Side-chain replacements in a minibinder against a toxin

The toxin surface covered by this 67-residue minibinder ran from the target's N-terminal strand across a helix to neighboring strands and loops, mixing hydrophobic side chains with charged ones. All structures and binding effects described here were inferred by computation, and none was measured.

Target sequence: MGIRWTASAAKHGVDREDALNAILHQIYHVEQFDEPRVDPGTRPDLFIGPARDGLRILEVMAVITPPSDLLIFHVMEARQKILDIAERETEK

Starting binder: SKNAKEEFLKILESIYKSLDNFMEEVGDISPEDMDELMFEVVKILEDGAIEDFYEFLEEFKKRLLNQ

Co-folded model of the target and the binder:
Amino acid sequence: MGIRWTASAAKHGVDREDALNAILHQIYHVEQFDEPRVDPGTRPDLFIGPARDGLRILEVMAVITPPSDLLIFHVMEARQKILDIAERETEK
Amino acid sequence: SKNAKEEFLKILESIYKSLDNFMEEVGDISPEDMDELMFEVVKILEDGAIEDFYEFLEEFKKRLLNQ
């Protein structure tokens, strides 16, 4: 498994260590998340989890790219709308 | 494929279960040690070196428990 980062993943100034922390200590994980920037056939995974400080909650979006790489393209402090979606999808 | 994604997600789950067990065994970890841990884990996973991750985690745990 490899992790790769797009330039857009750095746009909101969240350190890679915090983004990885959020994925590894995920609170919510949503597959096939409806993201306008990604084609429907390649919908990303959404991870909701804490930064290293345990205080900030992050939203992280990534696409699994063959041969099993994680391409992270979006990282920021979690928006309430996204948290609400993640909570609903996880309870399905 | 779907099988490749499922295999990847199993590896990811194994990684975070290993970290959860690590944190449970070590207990409180200093901010400096947490920063070092996550810095090295990011590097290992960016290189795709999952077997090195498990070895690193075990060595790091031994270091913390022997202090």

The binder met this surface with two helices. Each mutant was made from the template, meaning the best design so far, beginning with the starting binder.

The mutant carrying Leu45→Val and Glu46→Asp was predicted to lose affinity. In the binder's second helix, Leu45 had nestled against target Met1, Ile3 and Leu20, while Glu46 hydrogen-bonded to target Trp5 and formed a salt bridge with target Arg16. Shorter side chains may have fallen short of these partners, but the mutant could not be placed reliably on the toxin.

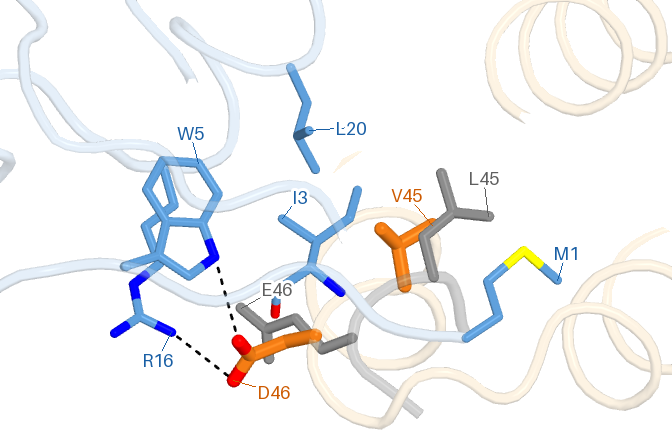
Leu45→Val and Glu46→Asp near target Met1, Ile3, Trp5, Arg16 and Leu20, with old side chains gray, new ones orange and target residues blue. Throughout, dashed lines are the polar contacts of just the one model drawn; the text follows the consensus of the predictions, so the two can differ.

With Leu12→Phe and Glu46→Arg, the design ranked below the template in predicted binding. Leu12, in the first helix, had contacted target Ile23 and Phe47. The new arrangement was uncertain, so crowding by the ring and repulsion between the added arginine and target Arg16 both remained possible causes.

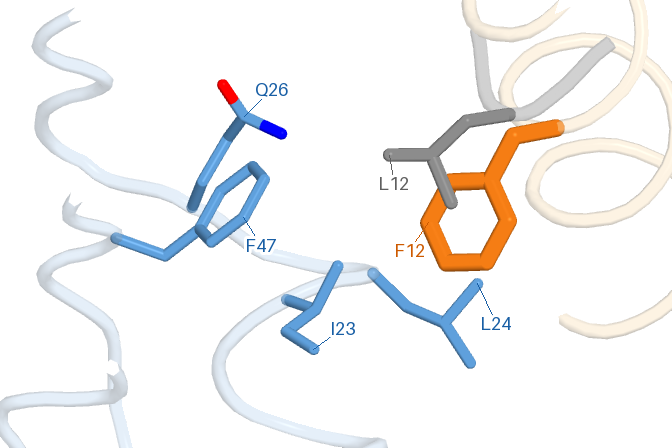
Leu12→Phe near target Ile23, Leu24, Gln26 and Phe47.

With Ile11→Trp and Met38→Leu applied, modelled binding was reduced. Ile11 had rested on target Met1, and Met38, in the second helix, on target Glu17, Leu20, Asn21 and Arg52. No trustworthy complex emerged, and neither replacement could be blamed alone.

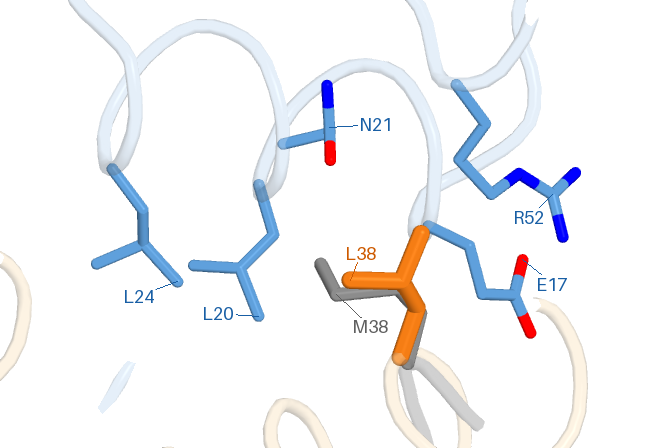
Met38→Leu, overlaid on the template's pose, near target Glu17, Leu20, Asn21 and Arg52.

Once Ile15→Trp was in the sequence, computed affinity was lower. Ile15 had lain against target Met1 and Leu24 from the first helix. The indole may have been too bulky there, although there was no dependable structure to confirm it.

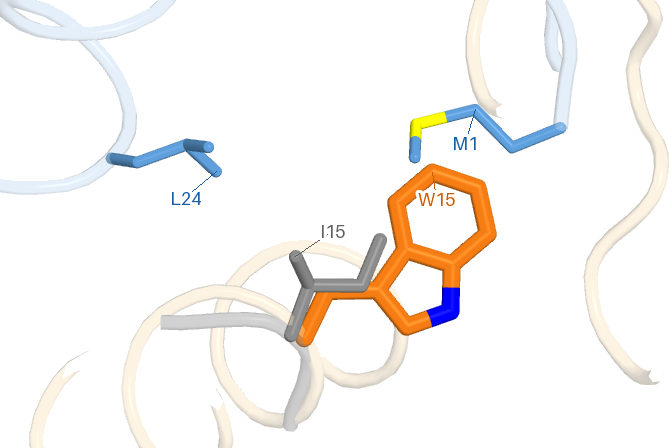
Ile15→Trp, overlaid on the template's pose, near target Met1 and Leu24.

The Tyr16→Gly mutant was predicted to gain a great deal of affinity. Tyr16, in the first helix, had leaned on target Leu24, whereas glycine only grazed target Leu24 and His25. Binder Leu19 shifted from target Leu24 to His25, binder Asp20 gained a hydrogen bond to that histidine, and binder Met34 reached target Arg52, although Leu12 left its earlier partners. Glycine usually destabilizes a helix, so removing the ring presumably repaid that cost by letting the binder settle better. This mutant became the template.

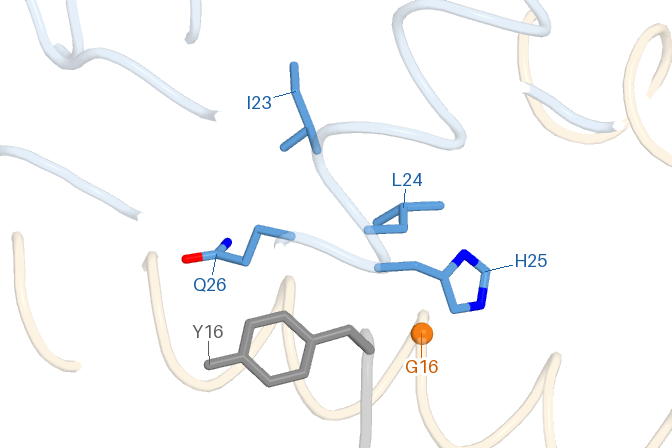
Tyr16→Gly near target Ile23, Leu24, His25 and Gln26.

With Gly48→Ile, the design ranked far below the template in predicted binding. This loop position kept its backbone hydrogen bond to target Met1 and added side-chain contact with target Met1 and Gly2, while binder Ile50 lost touch with Met1. The loop may have needed a backbone shape that glycine adopts easily and a branched residue resists.

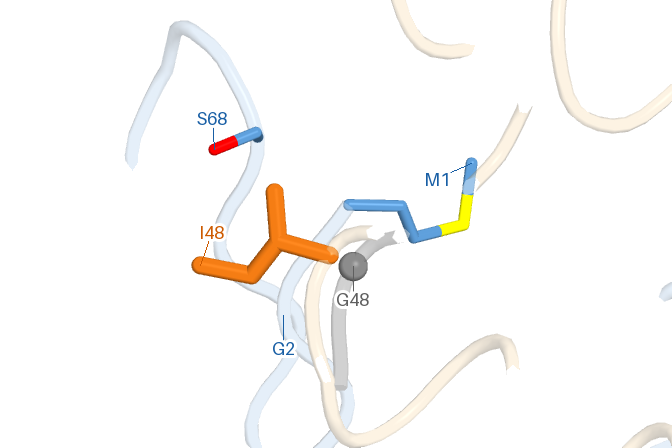
Gly48→Ile near target Met1, Gly2 and Ser68.

With Lys5→Trp applied, computed binding was sharply reduced. Lys5, early in the first helix, had formed salt bridges with target Glu31 and Asp45. Tryptophan kept contact with target Ile64 and reached Leu70, but the bridges vanished and binder Phe8 parted from target Ile64 and Ser68. Hydrophobic bulk seemed a poor exchange for charge beside this acidic patch.

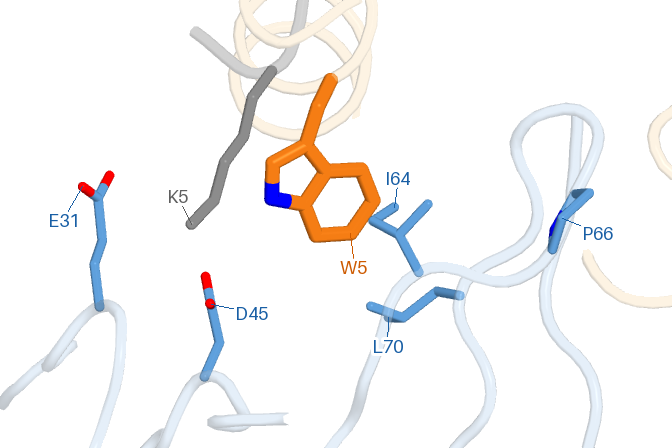
Lys5→Trp near target Glu31, Asp45, Ile64 and Leu70.

Once Ser1→Val and Glu46→Trp were in place, expected affinity was much lower. The binder's terminal Ser1 had only brushed target Pro66, whereas Glu46 had engaged target Trp5 and Arg16. Losing the carboxylate was the likelier cause, but the replacements came together and the binding geometry was unresolved.

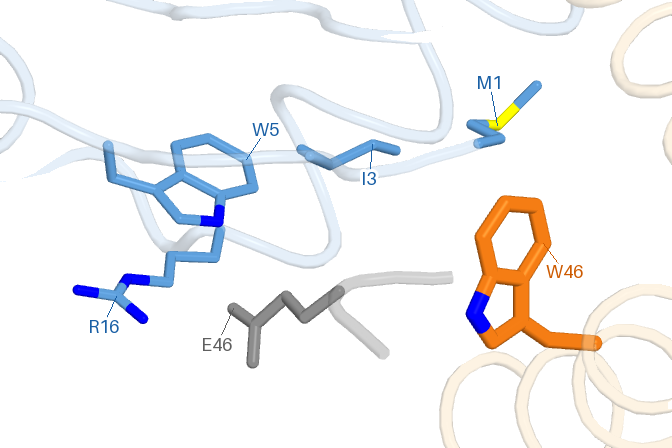
Glu46→Trp, overlaid on the template's pose, near target Met1, Ile3, Trp5 and Arg16.

The mutant combining Asp20→Glu and Leu45→Tyr was predicted to suffer a large loss of affinity. Lengthening Asp20 could have spoiled its hydrogen bond to target His25, and tyrosine could have pushed a hydroxyl among the hydrophobic partners of Leu45. Without a reliable complex, both ideas remained conjecture.

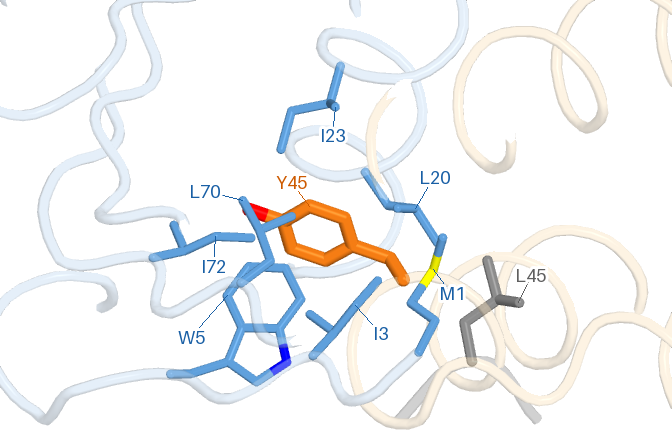
Leu45→Tyr, overlaid on the template's pose, near target Met1, Ile3, Leu20 and Ile23.

With Leu45→Val alone, the design fell far below the template in modelled binding. Valine still touched target Ile3 and Leu20, but lost the contact with target Met1 and the backbone hydrogen bond that leucine had made to Ile3. A short, β-branched side chain apparently could not fill the site while keeping the backbones aligned.

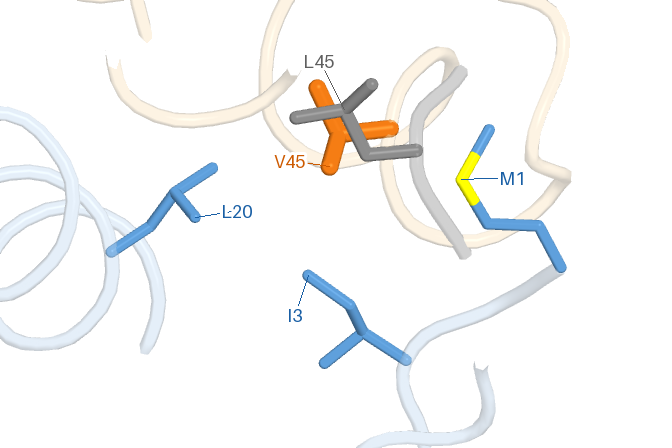
Leu45→Val near target Met1, Ile3 and Leu20.

With Met38→Asn applied, predicted binding was reduced. Methionine had spanned target Glu17, Asn21 and Arg52, while asparagine reached only Glu17. Binder Met34 and Asp35 also let go of target Arg52, and binder Val42 of target Arg16. The small polar group probably covered too little of this surface.

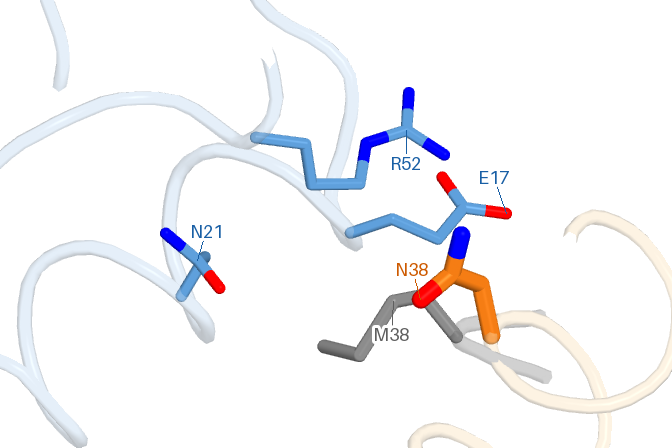
Met38→Asn near target Glu17, Asn21 and Arg52.

Once Val42→Asp was in the sequence, computed affinity was far lower. Val42, in the second helix, had sat against target Arg16, Glu17 and Leu20. Aspartate instead hydrogen-bonded to the backbone of target Gly2 and Ile3, and other contacts broke, including that of binder Leu45 with target Met1. A negative charge was probably unwelcome beside a leucine and a glutamate, forcing the binder to shift.

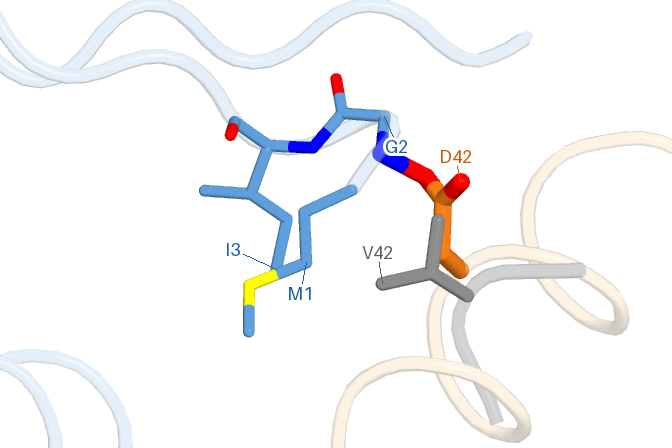
Val42→Asp, with the template overlaid on the mutant's pose, near target Met1, Gly2 and Ile3.

The Ile11→Val mutant was expected to keep about the same affinity. Valine made only glancing contact with target Met1, suggesting that isoleucine's closer fit had contributed little. The template retained Ile11.

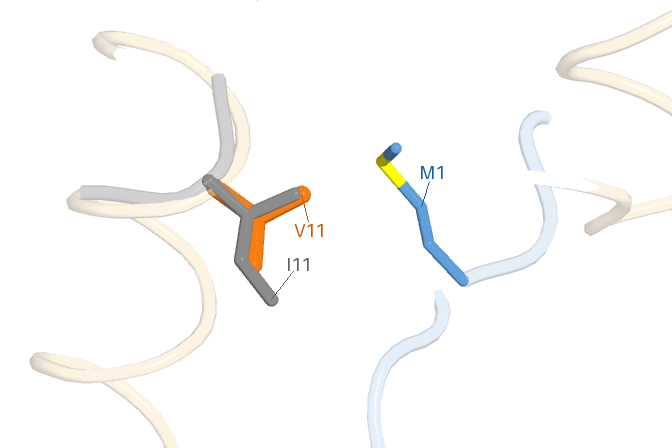
Ile11→Val near target Met1.

With Lys5→Gly and Glu13→Arg, the design ranked below the template in predicted binding. Position 13, in the first helix, made no lasting target contact with either side chain. Glycine gave up the salt bridges to target Glu31 and Asp45, and binder Leu45 and Gly48 lost their hold on target Met1, though Leu45 reached target Leu24. The missing lysine was the likelier cause, in keeping with Lys5→Trp, but its effect was not isolated here.

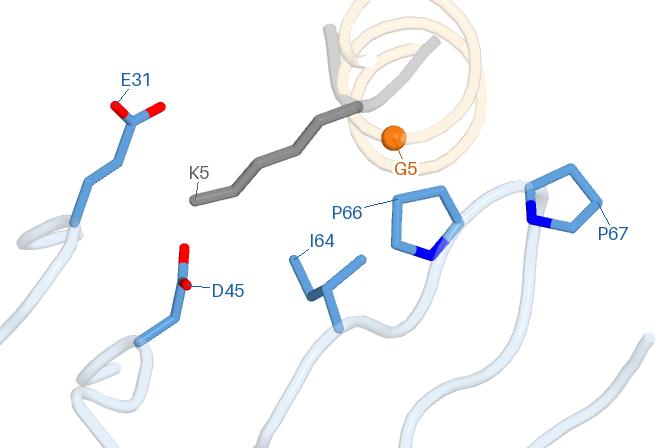
Lys5→Gly near target Glu31, Asp45, Ile64 and Pro67.

With Met38→Trp and Ala49→Thr applied, modelled binding was enhanced. Tryptophan covered target Glu17, Asn21 and Arg52 as methionine had, and loop position 49 still only skimmed target Met1. Target Arg4 gained a backbone hydrogen bond with binder Glu46 and a salt bridge with binder Asp47. Meanwhile binder Met34 and Asp35 released target Arg52, and binder Leu19 left target His25. The broad ring may have seated the helix better, but the credit belonged to the pair, and both replacements entered the template.

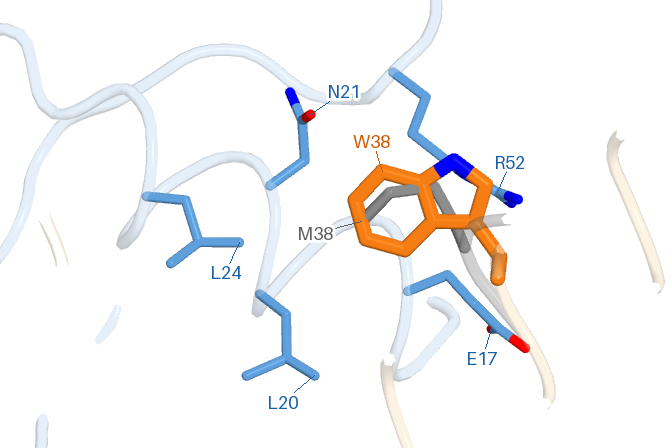
Met38→Trp near target Glu17, Leu20, Asn21 and Arg52.

Once Leu45→Phe was in the sequence, predicted affinity was essentially unchanged. Phenylalanine preserved leucine's contacts, including the backbone hydrogen bond, and extended to target Leu24. Binder Trp38 gained contact with target Leu20 as binder Val42 lost it, and the new links to target Arg4 disappeared. Gains and losses seemed to cancel, and the template kept Leu45.

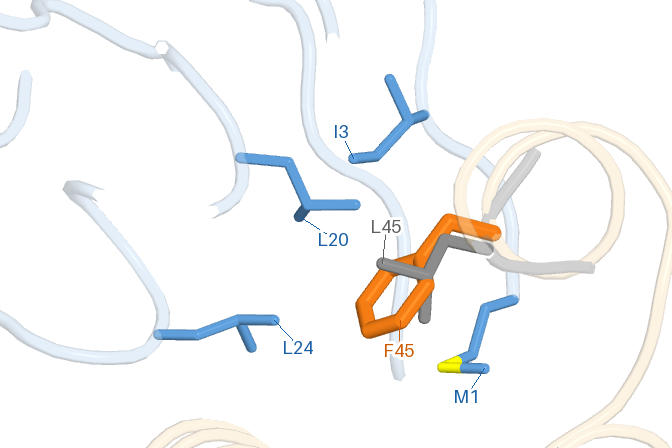
Leu45→Phe near target Met1, Ile3, Leu20 and Leu24.

The best design overall carried Tyr16→Gly, Met38→Trp and Ala49→Thr. It ranked far above the start in predicted binding, and its interface was modelled with confidence.

Final binder: SKNAKEEFLKILESIGKSLDNFMEEVGDISPEDMDELWFEVVKILEDGTIEDFYEFLEEFKKRLLNQ

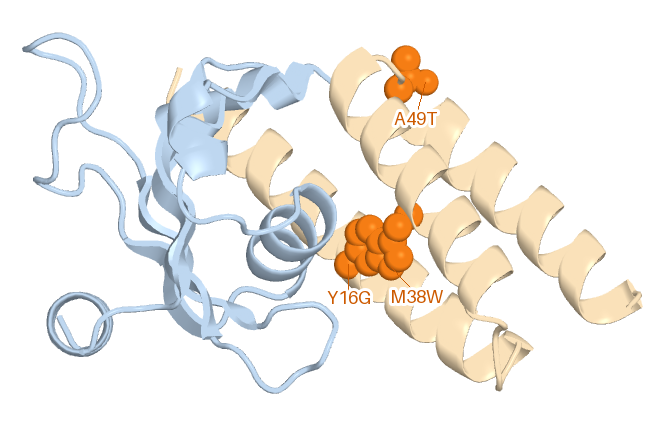
The final complex, with the target pale blue, the binder pale orange, and Tyr16→Gly, Met38→Trp and Ala49→Thr marked by orange spheres.

Along the binder's first helix, the predictions favored a positive charge at position 5, facing target Glu31 and Asp45, and glycine over tyrosine at 16, where the final backbone joined binder Asp20 in hydrogen-bonding to target His25. Between them, binder Phe8, Leu9, Leu12 and Ile15 supplied hydrophobic contact, while position 11 tolerated valine. Along the second helix, they favored a large side chain at 38 (tryptophan, tested only with Thr49), nonpolar valine at 42, and leucine or phenylalanine at 45 against target Met1, Ile3 and Leu20. Acidic residues at 46 and 47 paired with target Arg16 and Arg4, and every mutant lacking Glu46 fared worse, though each carried another replacement too. The predictions argued against tryptophan at 5 or 15, a short polar residue at 38, a negative charge at 42, valine at 45, and branched bulk in place of the binder's loop residue Gly48.